The target is SecB from Coriobacteriia, a member of a family of bacterial chaperones that assist protein export. The site takes in the edge and face of a β-sheet, along with a helix lying beside that edge. The binder is a 77-residue miniprotein with both helices and strands.

Target sequence: MTEITMIAPIQLDDLLLVKSSFQIADSPASKMTQKLGLDFTVRQLESEGGEGLVSLSLTVDTSLVDRENDDEEKLSASVEVVVSAHASLSPDITKEQAEEYLLSNALSMAYGHAKTCIMTVTGLSPAGPVMIPAILPLDIARDYLRKRAGEAKE

Starting binder sequence: RRTAAAEASDLAFEYLKRRYPDRPFDDDEELTIYRIYAALDPDTGAWVAPSGYFDADDEDDLDEFDEEFEELDRRIR

All the structures here are computed, and every change in binding is a prediction rather than a measurement. In the starting model, the binder's first strand pairs with the target's edge strand, from Q34 to F40. Its first helix lies across the sheet near target V18, T41 and R43, and its second strand approaches the target helix around D143. Each variant is built on the baseline, the best design up to that point, and compared with it.

The first variant is R19Q, in the binder's first helix, where the arginine forms a salt bridge with target D14. Predicted binding is essentially unchanged, and the starting design remains the baseline. The glutamine finds no lasting partner, and binder Y20 also loses its hold on D14, so these contacts appear dispensable.

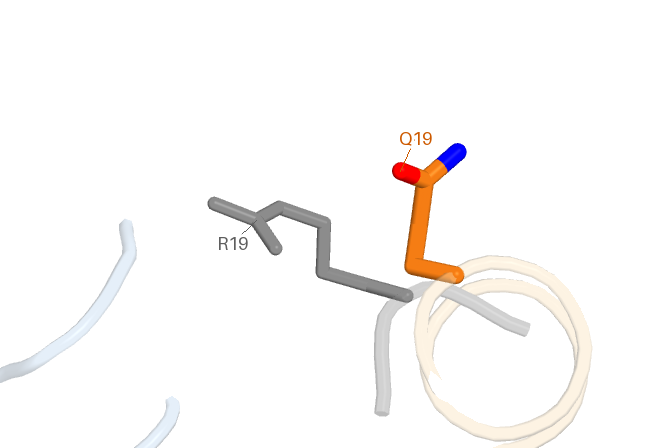
R19Q, with the old binder laid onto the new pose: the old side chain is gray, the new one orange, and target residues, blue in these close-ups, are too distant to appear here. In every panel, a dashed line is a polar contact in that particular model; the text follows the consensus of the predictions, so the two can differ.

Next come A8M, L11V and Y34I together. In the binder's first helix, A8 rests on target V82 and L11 on V18, while Y34, in the first strand, pairs with target F40 and leans on Y144. The variant ranks about the same and is set aside. M8 reaches target V18 as V11 draws away from it, and I34 keeps the backbone pairing while touching I140 and Y144. Gains and losses may simply cancel.

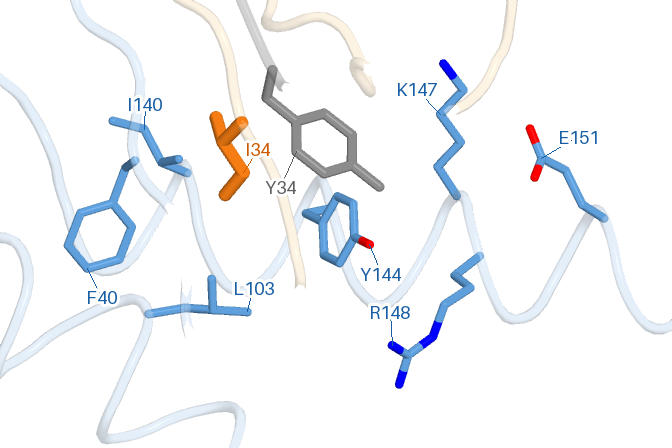
Y34I, with target residues including F40, I140, Y144 and K147.

A12E, L31M and R77M are spread along the binder. A12 sits against target V18, the loop residue L31 lies on T41 and R43, and the terminal R77 is near the like charge of target R67. Computed binding goes down, and the variant is dropped. It has no reliable modelled pose. A charge at the greasy position 12 contact could be costly, but the three substitutions cannot be separated.

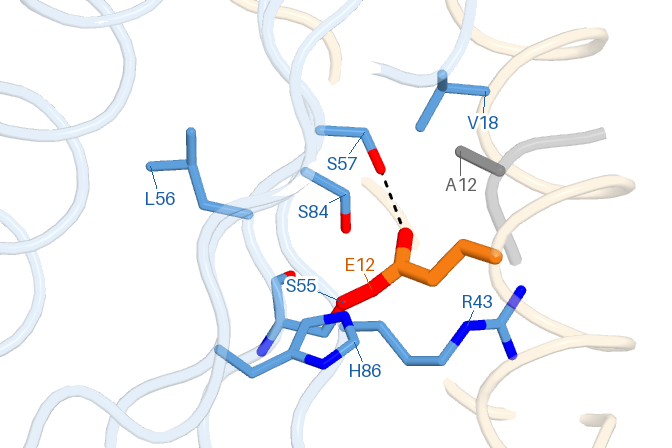
A12E, with target residues including V18, R43, S55 and S84.

D73Q removes a charge from the binder's second helix, where the aspartate pairs with target R67 but also sits near the acidic target E73. Predicted binding holds steady, so the baseline stays. The glutamine settles against target K35. Giving up an attraction and a repulsion together plausibly comes out even.

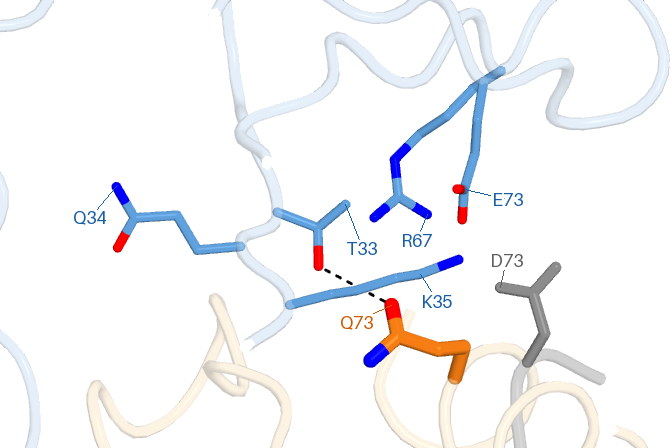
D73Q, with target residues including K35, R67 and E73.

A38I enlarges a first-strand residue whose backbone hydrogen-bonds to target L36. The ranking hardly moves, and the substitution is not kept. Isoleucine preserves the pairing and adds side-chain contact with target L36 and P133. There seems to be room here, but little reward for filling it.

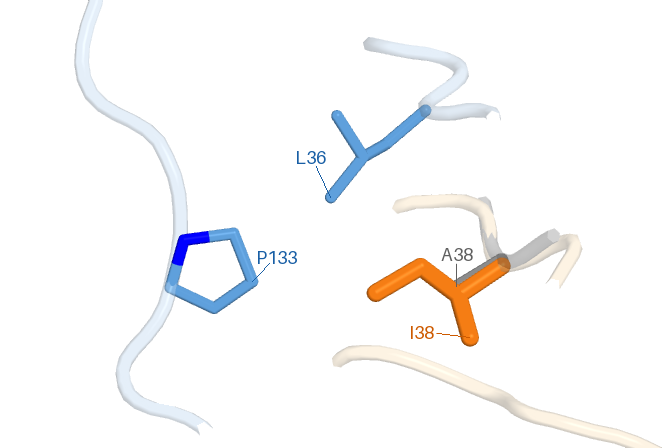
A38I, with target L36 and P133.

Another variant combines R23Y, P42Y and F69L. The binder's loop residue R23 engages target D13 and H86, P42 touches T33 from another loop, and F69 in the second helix rests on target K35. Computed binding stays about level, leaving the baseline in place. Y23 moves to target L45, Y42 covers M32 and T33, and L69 has no consistent contact. These outlying parts of the interface look able to swap partners at little net cost.

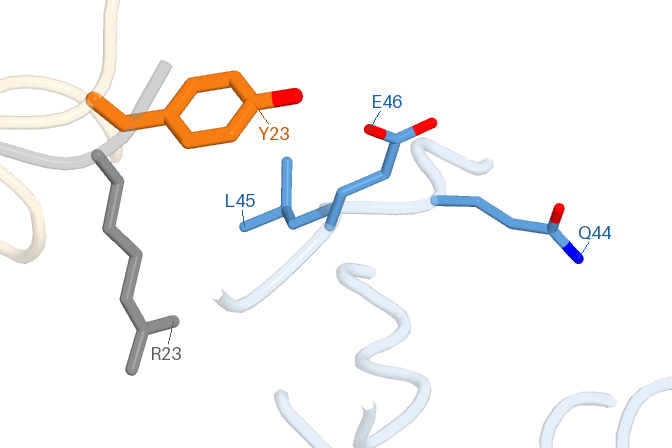
R23Y, with the old binder laid onto the new pose, beside target Q44, L45 and E46.

Y37R replaces a tyrosine in the binder's first strand that only grazes target L36. It is predicted to strengthen binding and becomes the baseline. The arginine lies over target G37 and forms a salt bridge with D39. Glycine leaves space above the sheet, which likely suits a long side chain reaching for a nearby acid. The binder's second strand also adjusts, with G52 hydrogen-bonding to target K147 and F54 meeting Y144, so the gain may have several sources.

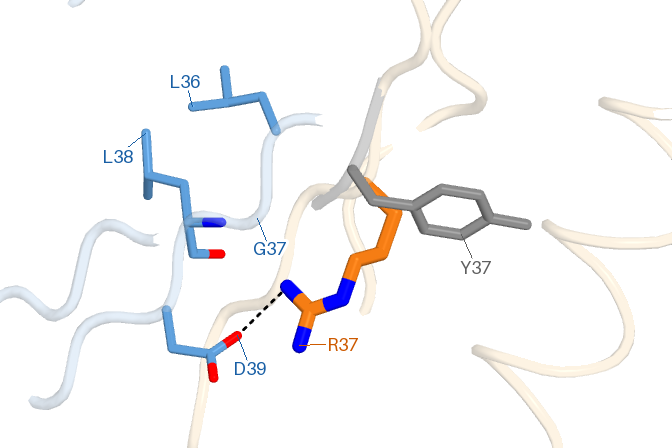
Y37R, with target L36, G37, L38 and D39.

R37N then puts a short, neutral side chain in place of that arginine, with its contacts to target G37 and D39. The variant ranks worse, and arginine stays. Asparagine merely brushes target L36 and G37, with no salt bridge. Taken with the tyrosine, this suggests that the position benefits from reach and positive charge.

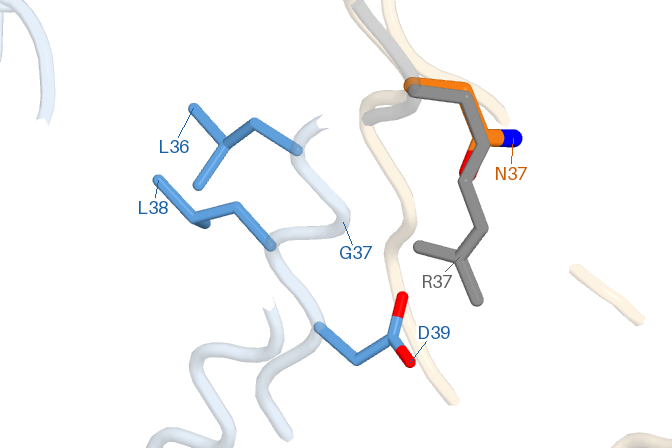
R37N, with target L36, G37, L38 and D39.

A8M, S9L and Y20K alter the binder's first helix and the loop after it. A8 is lightly in touch with target V82, S9 hydrogen-bonds to T41 and R43, and Y20 contacts D14 and H86. Predicted binding is sharply reduced, and the variant is discarded. No dependable pose emerges to show why. A8M was tolerated in an earlier combination, which casts some suspicion on the other two without settling the matter.

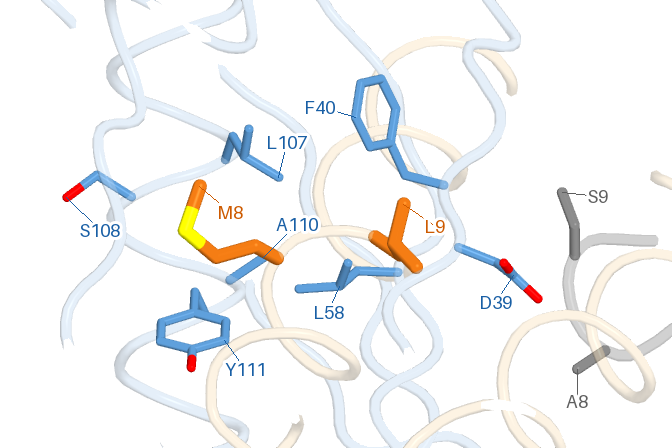
S9L and A8M, with the variant laid onto the earlier design's pose, near target residues including D39, F40, L58 and Y111.

L31E puts an acid in the loop before the binder's first strand, where leucine lies against target R43. This is predicted to diminish binding greatly, so leucine is retained. The complex can no longer be modelled with confidence, although an acid beside an arginine looks attractive on paper. Leucine may supply a close nonpolar fit that holds the loop in place. The earlier variant containing L31M also lost its pose, though it carried other changes.

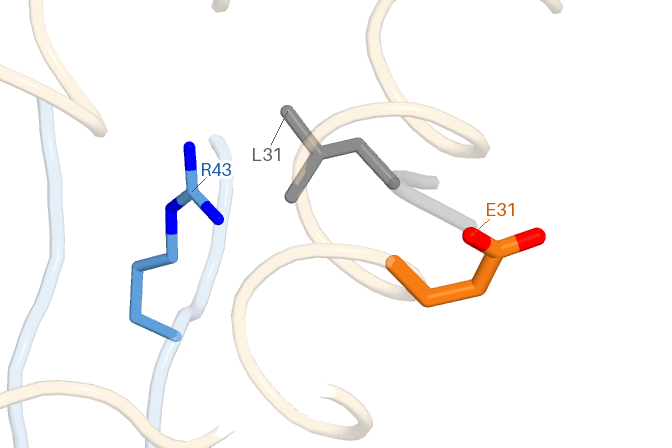
L31E, with the variant laid onto the earlier design's pose, beside target R43.

F54L trims a residue in the binder's second strand that lies against Y144, K147 and R148 of the target helix. There is no real change in computed binding, and the baseline stands. Leucine touches the same residues, so an aromatic ring seems unnecessary.

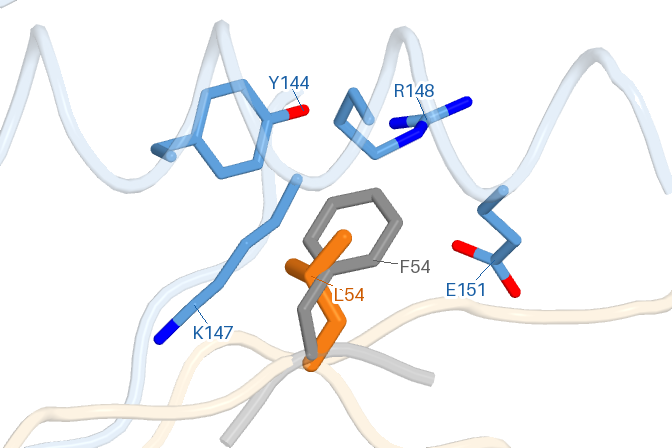
F54L, with target Y144, K147, R148 and E151.

F54L returns alongside T32S and R77Q. Binder F54 has the helix contacts just described, T32 skims target F40, T41 and V42, and R77 touches target D70 while sitting near the positive R67. Predicted binding is improved, and all three enter the baseline. L54 now also reaches target E151, while S32 and Q77 make only faint contacts. Since F54L alone was neutral, the gain probably involves the others, perhaps through relief of the repulsion at position 77.

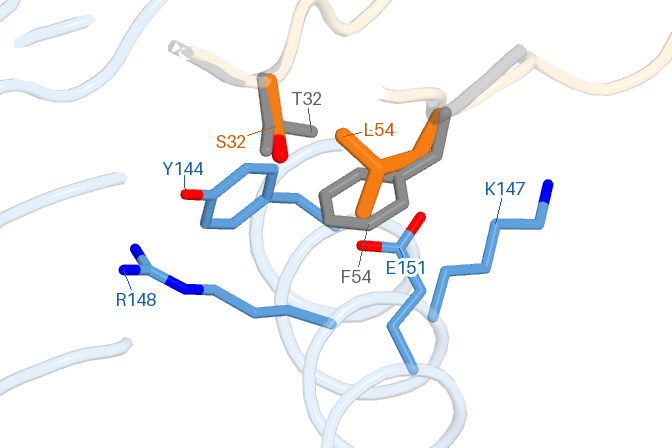
F54L and T32S, with target Y144, K147, R148 and E151.

E70K reverses a charge in the binder's second helix, where glutamate pairs with target K35 while lying near target E73. It is predicted to weaken binding and is left behind. The lysine makes no stable contact, and binder D73 loses its own salt bridge to K35. The target lysine apparently prefers an acidic surface opposite it.

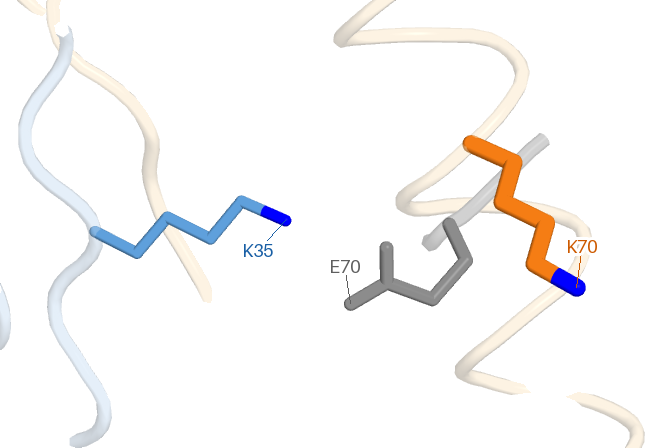
E70K, with target K35.

L11V, R19K and A39N are tried as a set. In the binder, L11 rests on target V18, R19 pairs with D14, and A39 in the first strand is just within reach of Q34 and K35. The set ranks worse and is not adopted. K19 keeps the salt bridge and N39 remains marginal, but V11 loses V18, and the pose shifts, taking binder S9 off target T41. The shorter valine might contribute, although L11V was tolerated in different company.

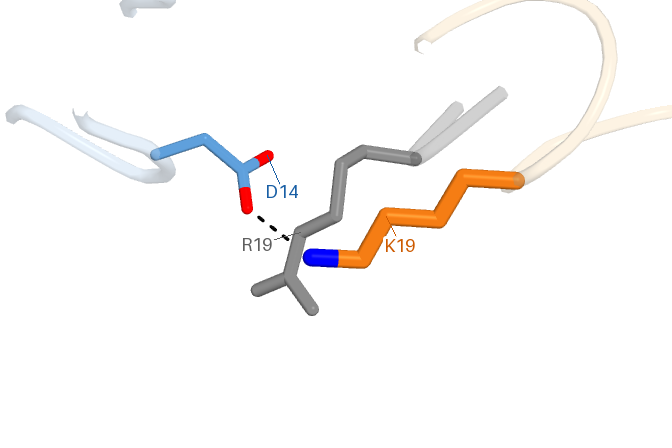
R19K, with the old binder laid onto the new pose, beside target D14.

P24E, Y34F and P50M come next. Neither binder proline, P24 in a loop or P50 in the second strand, has a regular target contact. Binder Y34 pairs with target F40, nestles among I140, D143 and Y144, and hydrogen-bonds to D143. Computed binding goes up, and the trio is carried forward. F34 keeps the pairing and packing and adds target K147, while binder S51 now hydrogen-bonds to D143. M50 finds no partner, and E24 sits near the like charge of target E46. Phenylalanine plausibly suits this largely nonpolar pocket, but removing the prolines could matter too.

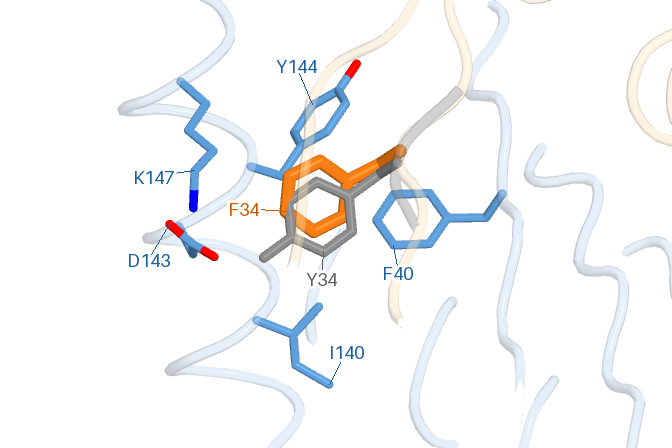
Y34F, with target F40, I140, D143, Y144 and K147.

S9I, I36G and A38V follow. Binder S9 hydrogen-bonds to target T41, I36 pairs with L38 and touches L38 and I140, and A38 pairs with L36. The variant ranks level with the baseline, which is retained. The pose shifts, and I9 spreads over target T41, V42, R43, L53 and V54. G36 and V38 keep their backbone bonds, though glycine gives up the side-chain packing. New contact from the helix may offset that loss.

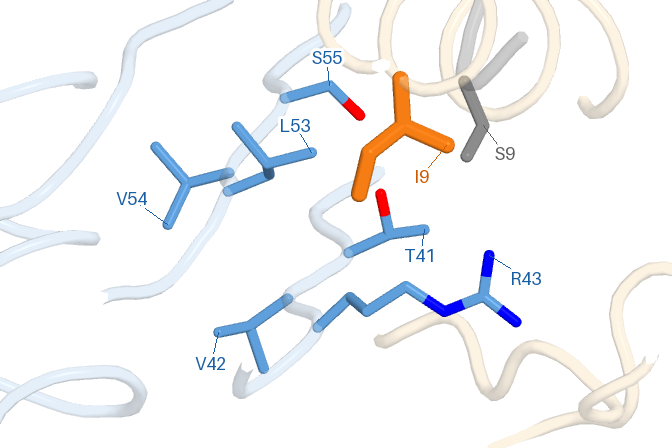
S9I, with the old binder laid onto the new pose, among target residues including T41, R43 and L53.

R19N revisits the binder arginine that forms a salt bridge with target D14. The substitution is predicted to boost binding and joins the baseline. Asparagine has no persistent target contact, and binder Y20 loses its hydrogen bond to D14. The contacts do not explain the gain, especially as glutamine shed the same bridge to no effect in the starting design.

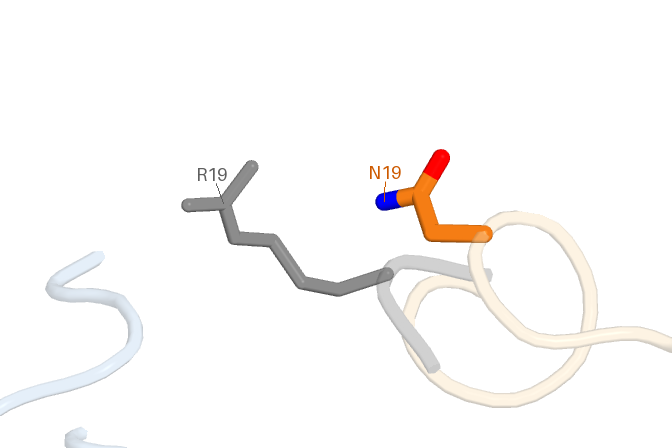
R19N, with the old binder laid onto the new pose and no target residue near enough to be drawn.

A12M lengthens a residue in the binder's first helix that by now rests on target L53. Predicted binding is about the same, so alanine stays. Methionine stretches across the sheet, touching target residues including L16, L53, S84 and H86. As with A38I, more contact does not bring a better ranking.

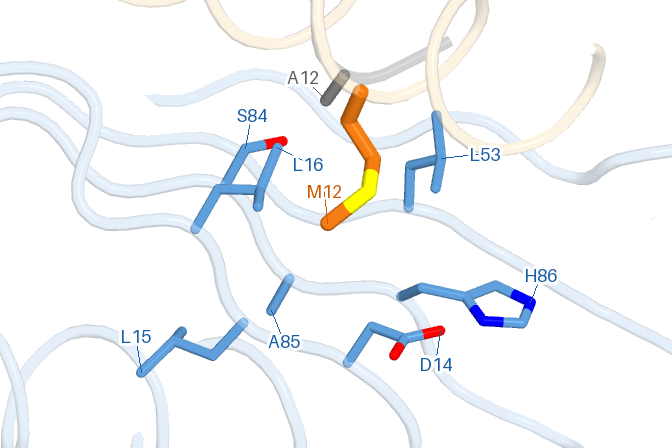
A12M, with target residues including L16, L53, S84 and H86.

The best design overall carries R19N, P24E, T32S, Y34F, Y37R, P50M, F54L and R77Q. It ranks far better than the start, and its interface is predicted with confidence.

Final binder sequence: RRTAAAEASDLAFEYLKRNYPDREFDDDEELSIFRIRAALDPDTGAWVAMSGYLDADDEDDLDEFDEEFEELDRRIQ

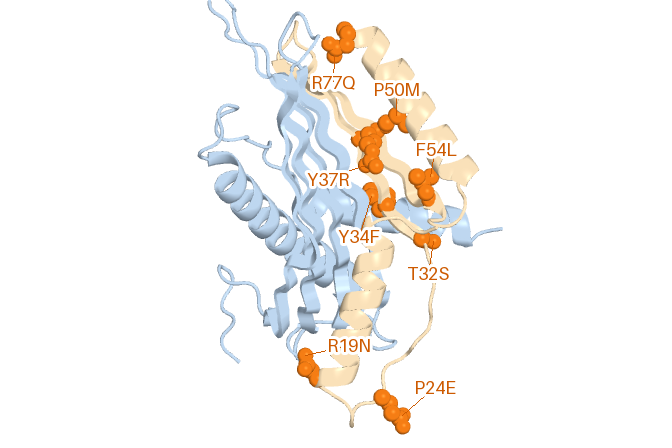
The final complex, with the target pale blue, the binder pale orange and the side chains that differ from the start as orange spheres.

The predictions favor a binder that extends the target's sheet, with binder positions 34, 36, 38 and 40 pairing through their backbones with target F40, L38, L36 and Q34. On that strand they favor a long, positive side chain at 37, joining binder R35 at target D39. A hydrophobic residue at 34 fits between target F40 and the helix, with phenylalanine in the best design. The second strand completes this side of the modelled interface: binder W47 covers target L36 and P133, S51 hydrogen-bonds to D143 and K147, and Y53 lies along Y144, K147, R148 and E151.

Elsewhere, the predictions favor keeping leucine at binder position 31 and an acid at 70, near target K35. The first helix sits on the sheet with nonpolar residues against target L16, V18 and L53, and with binder D10 paired to target R43. Position 19 needs no salt bridge and ranks best as asparagine. The substitutions to avoid are an acid at 31, a lysine at 70 and a short, neutral residue at 37, while extra bulk at 12 or 38 brings no predicted advantage.